# Mutating a nanobody against a pentapeptide repeat protein

The target is a pentapeptide repeat protein from Hafnia alvei: MCVIISGWLKILVIKLRYIYIKDEWMGITYNMIIEYKTYGHDDDVQEISSGDVLRYCDLKNISLDGGEFDNTFLSCEIEFCDLYWVLFNNCLFVDVRFCDCKFSGVSFISCRFINCDFVNCEFTQDNFNQLCSFTETIWFGCKVEHSNGLPDGV

The starting binder is a nanobody, numbered sequentially along its chain: QVQLVESGGGLVQAGDSLRLACAASGITLSKYPTGWFRQAPGKEREYIARIGAPGGRTYYADSVKGRYTISRDNAKNTAYLQMNSLKPEDTANYYCAAAGRPGNLKDEDDYDYWGQGTQVTVSS

Structure prediction before any mutation:
Amino acid sequence: MCVIISGWLKILVIKLRYIYIKDEWMGITYNMIIEYKTYGHDDDVQEISSGDVLRYCDLKNISLDGGEFDNTFLSCEIEFCDLYWVLFNNCLFVDVRFCDCKFSGVSFISCRFINCDFVNCEFTQDNFNQLCSFTETIWFGCKVEHSNGLPDGV
Amino acid sequence: QVQLVESGGGLVQAGDSLRLACAASGITLSKYPTGWFRQAPGKEREYIARIGAPGGRTYYADSVKGRYTISRDNAKNTAYLQMNSLKPEDTANYYCAAAGRPGNLKDEDDYDYWGQGTQVTVSS
Repeated sequence: MCVIISGWLKILVIKLRYIYIKDEWMGITYNMIIEYKTYGHDDDVQEISSGDVLRYCDLKNISLDGGEFDNTFLSCEIEFCDLYWVLFNNCLFVDVRFCDCKFSGVSFISCRFINCDFVNCEFTQDNFNQLCSFTETIWFGCKVEHSNGLPDGV
Repeated sequence: QVQLVESGGGLVQAGDSLRLACAASGITLSKYPTGWFRQAPGKEREYIARIGAPGGRTYYADSVKGRYTISRDNAKNTAYLQMNSLKPEDTANYYCAAAGRPGNLKDEDDYDYWGQGTQVTVSS
């Protein structure tokens, strides 16, 4: 779980919570691994920075009107969230459980869902009758129960 | 034709309060996340606050949290920014805007409709 890499990739480990990822040709990019954290208030998700990796984390009862995530979610639970006009950009979801969530006019761009569960989730329209969009988004091994609005073949 | 018109700016003393209004025509503001931005001389435009479309959730930048309150009167198709405990650092042109697409909604590029601004000047 702890990775320290010198040279183009520098990983600072504080109780296994940091990965520094450097684009080999573009400079040093810093990403944190955040583990075992519960985000129970809308303001808490503002602490999530671009590129952060969330592992064994829970997002509970989060309501957003706008927002952007370009993060990796590993073995997380996302439950009772109400998201409107949020953008998920280049996100990776592995072994993530979505439960009792509502997505209204949400945009998924170049996302990957691997072994994710969707239980009682609704992907629905915004105030302009525009549905959620799934652009260049890939699905592998996902399970869908009592959920609406996901693309065919999920 | 969509139009957003800000009003209520002026010259005030540090510690004073001021209420800005953003009257909309040509759109129904309650359908759009509506934000306030400000631009101090020589600086980039800065996100301050927004009020969401469904449920009217409010969001604030750290620099104004606890001092500013955003609200919307749907019957008047008008958004408001109540500014309390004003500081000289709050001196800026204040703009209201309505969002046009999903996204961060803290970036001005997420907003399609803009007012012309109202000047707020806070003297020591």

Every structure and binding outcome here comes from computation rather than experiment.

Trial 1. All told, the Y59K, A99G and P102L variant is predicted to bind far more weakly than the starting design, our first incumbent. In the incumbent, Y59 of CDR2 rests against the target's D65 and hydrogen bonds to its backbone. In CDR3, P102 sits against the target's W85, while A99 only grazes it. The variant has no reliable modelled placement, so the loss cannot be traced to any one mutation.

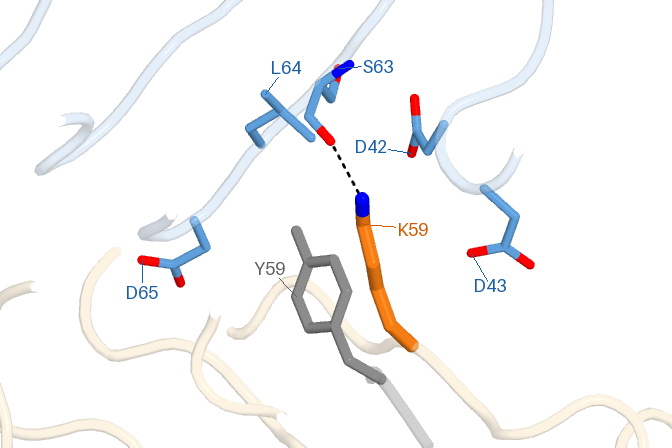
Y59K near the target's D42, S63 and D65, with the old side chain in gray, the new one in orange and target residues in blue. In every panel, a dashed line is a polar contact in that particular model; the discussion ignores those that don't recur across predictions.

Trial 2. With Y59A alone, predicted affinity falls far below the incumbent's. Alanine has neither the ring that lies against the target's D65 nor the hydroxyl to bond with its backbone, and the complex can no longer be modelled with confidence. Since nothing else changes, this tyrosine looks like an anchor.

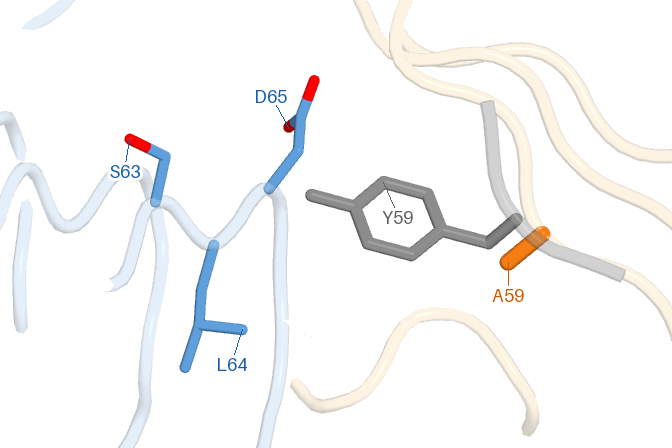
Y59A beside the target's S63, L64 and D65.

Trial 3. Swapping in Y32R is expected to leave the nanobody a weaker binder. This CDR1 position touches the target's F128 both before and after, so the contacts alone don't explain the decline. A plausible reading is that a phenylalanine ring prefers an aromatic neighbor to a flexible, charged one.

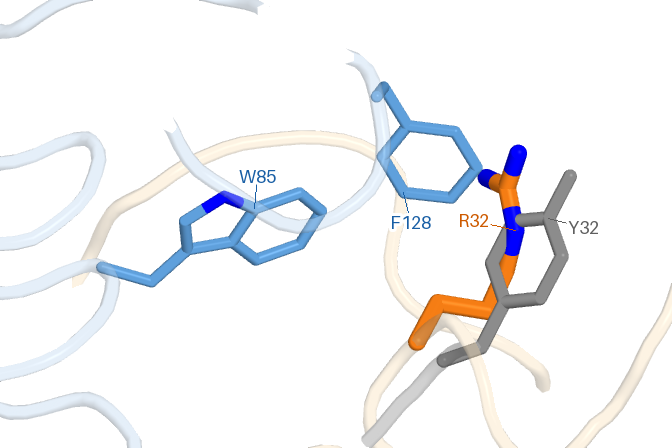
Y32R with the target's W85 and F128.

Trial 4. The computed outcome of P102K, G103P and L105F, all in CDR3, is a large loss. In the incumbent, P102 meets the target's W85, L105 meets its G66, and G103 pairs backbone to backbone with its G67 and W85. The variant finds no dependable binding position. Proline lacks an amide hydrogen and restricts the chain, which could spoil that pairing, though the other mutations may share the blame.

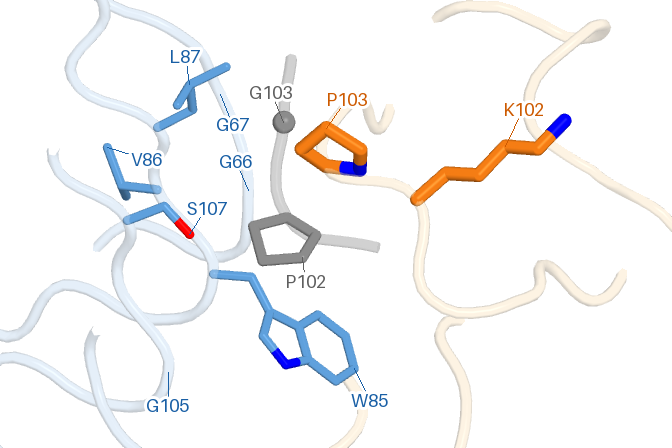
G103P and P102K near the target's G66, G67, W85 and S107.

Trial 5. For the binder in complex with the target, R57S, Y59K and P102L together are predicted to cut affinity sharply. They replace the CDR2 arginine that touches and hydrogen bonds to the target's S63, the tyrosine on its D65 and the proline on its W85. How the variant would sit is unclear. Given trial 2, losing Y59 could be enough by itself.

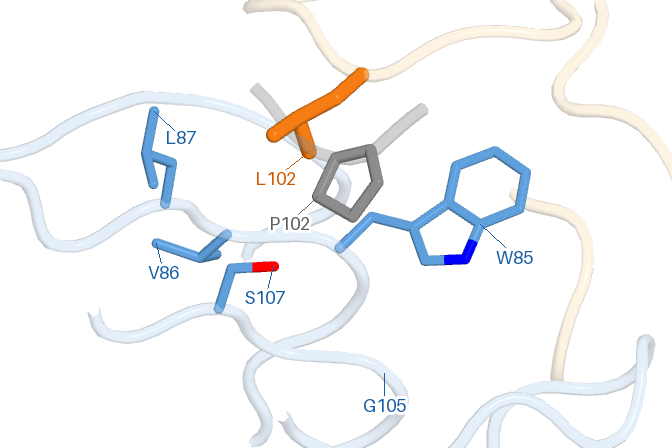
P102L near the target's W85, L87 and S107.

Trial 6. Set against the incumbent, P54D, R57T and R101Y compute as strongly negative for binding. The binder's P54 had been lying against the target's Y84, R57 bonding to its S63 and R101 brushing its W85. No trustworthy new arrangement emerges. One possibility is that adding an acid and removing a base suits CDR2 poorly, since it faces the target's D42, D65 and D82.

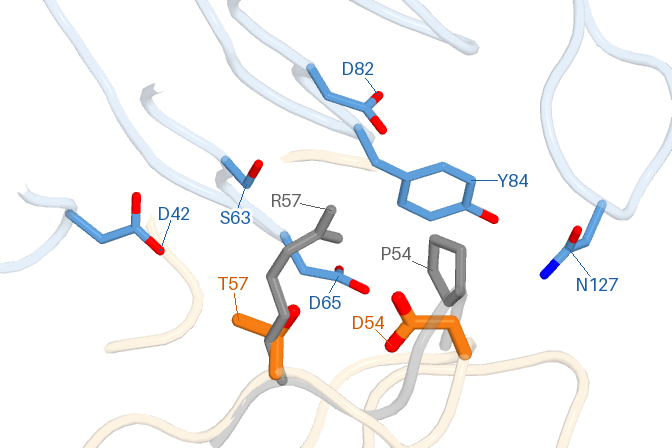
R57T and P54D, with the variant laid onto the earlier design's pose, near the target's D42, S63, D65, D82 and Y84.

Trial 7. Taken together, S30I, P33I and R57K give a variant predicted to bind more strongly, and it becomes the incumbent. K57 still touches the target's S63 but trades the hydrogen bond there for a salt bridge with its D42. I33 keeps proline's contact with the target's W85 and also reaches D65, while position 30 still only skims the target's N127. Elsewhere, the binder's N104 settles against the target's E68, and its A53 loses a backbone hydrogen bond to D65. The salt bridge is an appealing explanation, but no mutation is isolated.

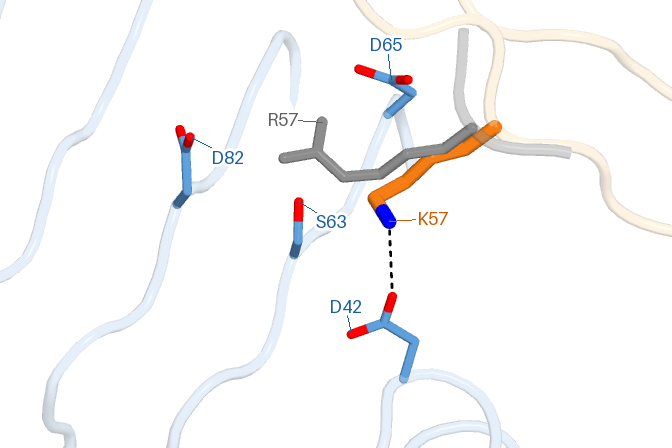
R57K among the target's D42, S63, D65 and D82.

Trial 8. For G55R, the affinity prediction shows no real departure from the incumbent, so the mutation is not kept. Glycine at this CDR2 position hardly reaches the target's D65. Arginine forms salt bridges with the target's D65 and D82 and hydrogen bonds to the backbone of L64 and D82, while the binder's K57 also engages D65. The contacts don't explain the flat result, although stripping water from charged groups can cost as much as pairing them gains.

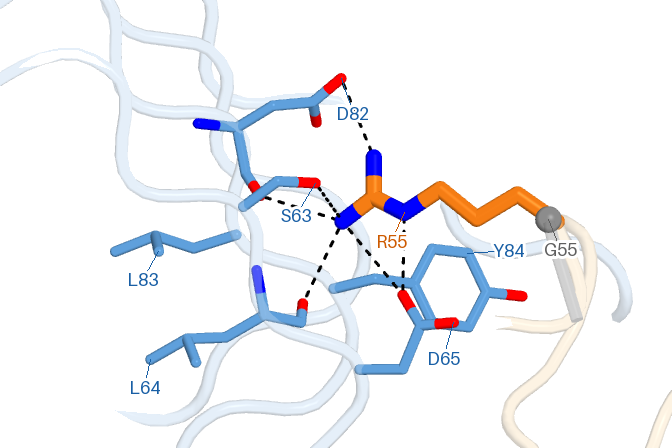
G55R with the target's L64, D65 and D82.

Trial 9. Introducing Y32S, G100D and G103V is expected to make a much weaker binder, and no convincing complex is modelled. Serine removes the ring that meets the target's F128. Aspartate puts a charge where the binder's G100 lightly touches the target's W85 and F128, and valine adds bulk where G103 pairs with the target's backbone. Any of these could be responsible.

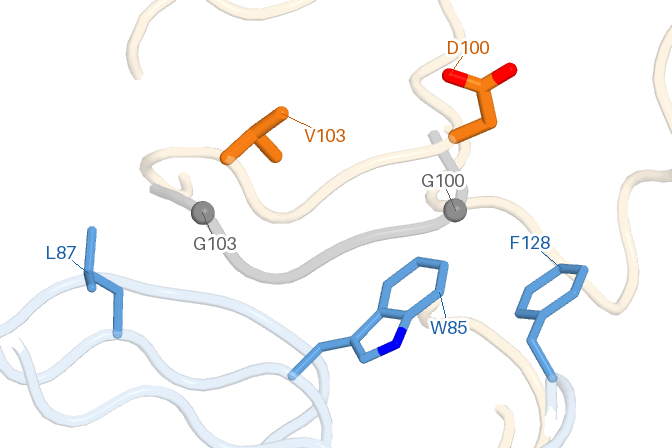
G103V and G100D near the target's W85, L87 and F128.

Trial 10. The predicted outcome of I30S, G55R and N104G is an improvement, and all three pass into the new incumbent. R55 again forms salt bridges with the target's D65 and D82 and bonds to the backbone of L64 and D82. The restored S30 has no steady target contact, and G104 gives up asparagine's seat against the target's E68. The binder's R50 gains a hydrogen bond to the backbone of the target's G66, and the backbones of A53 and K57 bond to its D65. Since G55R alone is neutral, the gain seems to need at least one companion mutation, perhaps through a more flexible CDR3.

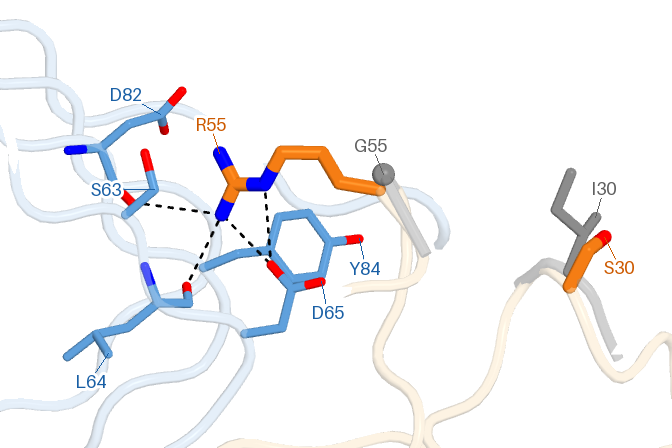
G55R and I30S, with the target's L64, D65, D82 and Y84 drawn.

Trial 11. In the modelled complex, I33A is an affinity-enhancing change, and it joins the incumbent. Isoleucine at this CDR1 position presses against the target's W85, whereas alanine scarcely reaches it. The binder's A53 now meets W85 and gives up its backbone hydrogen bond to the target's D65, while the backbones of R55 and G56 gain bonds to that aspartate. The smaller side chain probably leaves CDR2 room to settle.

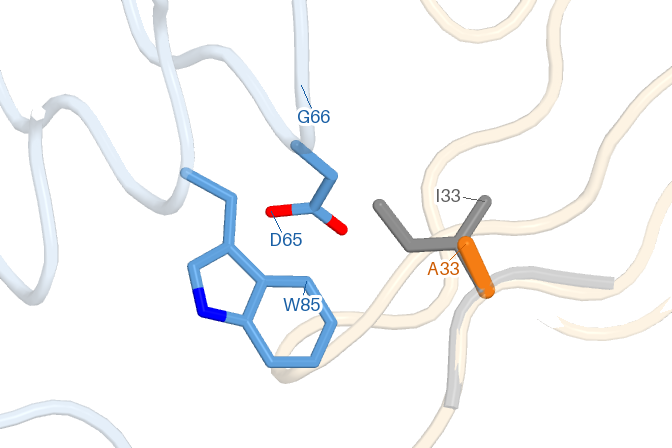
I33A near the target's D65, G66 and W85.

Trial 12. Compared with the incumbent, K57R, G104N and K106I compute as negative for binding. R57 keeps the salt bridge to the target's D42, N104 hydrogen bonds to its E68, and I106 loses lysine's faint touch on its Q46. The binder's L105 also regains the target's G66. However, positions 55, 56 and 57 all lose their backbone hydrogen bonds to the target's D65, which may outweigh the additions in CDR3.

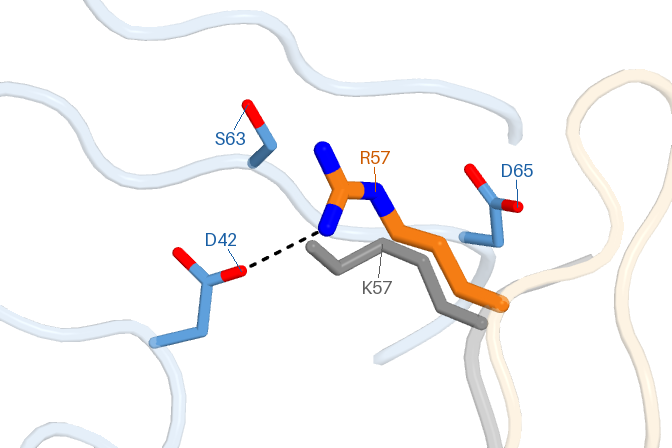
K57R with the target's D42, S63 and D65.

Trial 13. On balance, the P102R variant is predicted to bind more weakly. Arginine keeps proline's contacts with the target's W85 and S107, and adds hydrogen bonds to its S133 and to the backbone of its G105 and L131. Those gains don't account for a decline. Proline's rigid ring may be holding CDR3 in shape, which would also fit the losses in variants carrying leucine or lysine here.

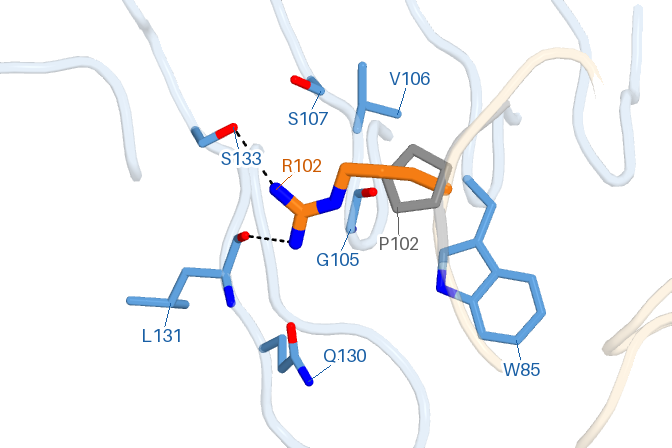
P102R among the target's W85, G105, S107, L131 and S133.

Trial 14. With P54F, K57R and G104L, predicted affinity drops steeply from the incumbent's. F54 still meets the target's Y84, R57 still pairs with its D42, and L104 leans on its G67. New backbone hydrogen bonds appear at binder positions 53 and 54, but R55 loses its salt bridge to the target's D65 and its bond to L64, and K31 loses its backbone bond to the target's N127. The bulkier residues may be shifting the loops, though their effects can't be separated.

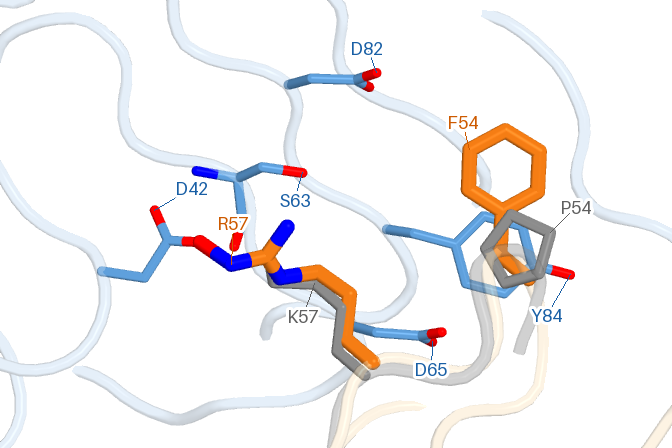
K57R and P54F near the target's D42, S63, D65 and Y84.

Trial 15. Swapping in K31R is expected to leave an about equally good binder, and the incumbent stays. Either residue at this CDR1 position touches the target's F128 and hydrogen bonds to its N127 through the binder's backbone. Arginine adds further bonds to N127 but no longer lies against it. The site seems to accept either long, basic side chain.

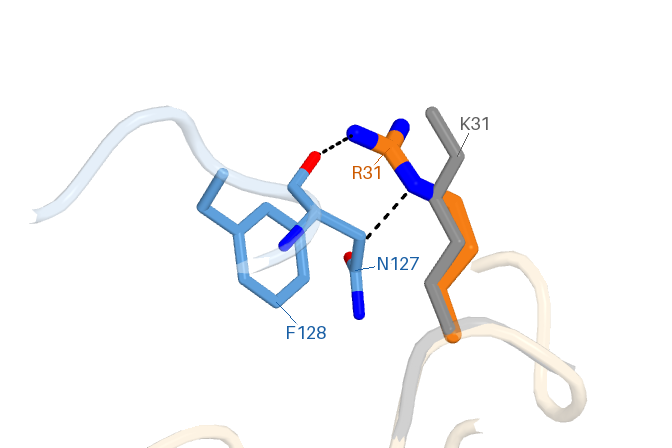
K31R with the target's N127 and F128.

Trial 16. The modelled result of A53P, G56N and K57D is a large loss. P53 touches the target's Y84 as well as W85, but positions 55, 56 and 57 lose their backbone hydrogen bonds to its D65. The binder's D57 also forfeits the salt bridge with the target's D42 and places a negative charge close to D65. Repulsion is a likely contributor, though it is not tested alone.

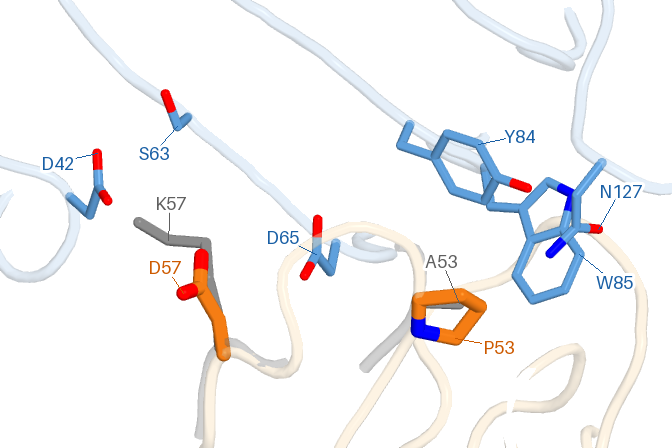
K57D and A53P near the target's D42, D65, Y84 and W85.

Trial 17. Within the complex, G56D is predicted to be roughly affinity-neutral, and it is not carried forward. Both glycine and aspartate hydrogen bond to the target's D65 through the binder's backbone. Because that bond needs no side chain, this position can apparently tolerate an acid even beside an acidic patch.

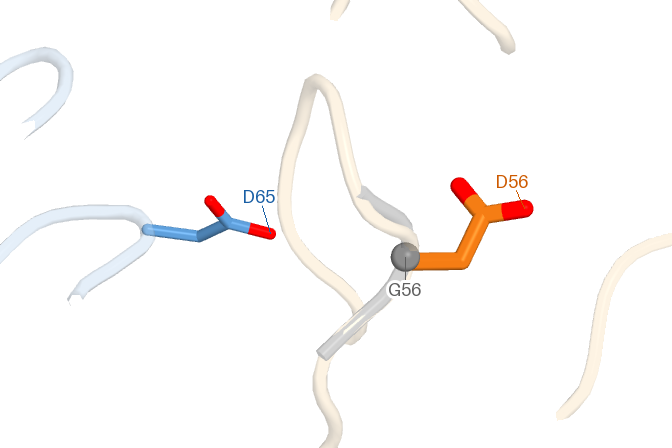
G56D beside the target's D65.

Trial 18. Against the incumbent, R50Q, G52Y and G104K compute as strongly negative for binding. In CDR2, R50 had been hydrogen bonding to the backbone of the target's D65 and G66, with G52 just grazing D65. In CDR3, G104 lay lightly against the target's G67 and E68. The variant's placement is too uncertain to read, so lost bonds and crowding both remain possible causes.

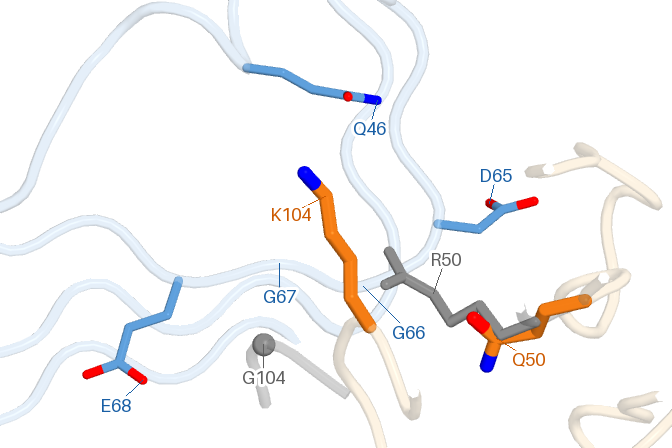
R50Q and G104K near the target's D65, G66, G67 and E68.

The best design overall is the incumbent from trial 11, which differs from the start by P33A, G55R, R57K and N104G. It is predicted to bind far better than the start, with a confidently modelled interface.

Its sequence is: QVQLVESGGGLVQAGDSLRLACAASGITLSKYATGWFRQAPGKEREYIARIGAPRGKTYYADSVKGRYTISRDNAKNTAYLQMNSLKPEDTANYYCAAAGRPGGLKDEDDYDYWGQGTQVTVSS

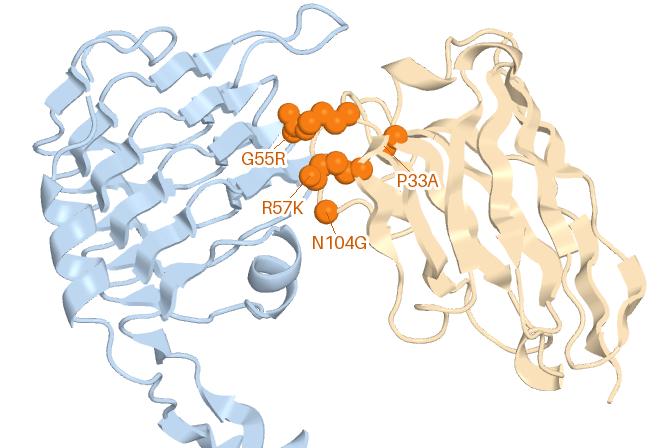
The final complex, with the target in pale blue, the binder in pale orange and the side chains that differ from the start as orange spheres.

The predictions favor a binder whose CDR2 wraps the target's D65 and answers the acids around it. That means tyrosine at 59, R50 bonding to the target's backbone, lysine at 57 reaching D42, and the backbone of residues 55 to 57 bonding to D65. Arginine at 55 pairs with D65 and D82, though it brings no predicted gain alone.

On the target's aromatic residues, the predictions favor Y32 and a long, basic residue at 31 against F128, P54 against Y84, and compact A53 and P102 against W85. Alanine does better than isoleucine at 33. Glycine at 103 pairs with the backbone of the target's G67 and W85, and the best design has glycine at 104 too.

The predictions argue against removing Y59 or putting arginine at 32 or 102. Less certainly, since these come only in combinations, they argue against an acid at 54 or 57 and added bulk at 52, 54, 103 or 104. Extra side-chain contacts often bring no computed benefit here, so the predictions favor keeping the loops' close fit around the target's D65 and W85.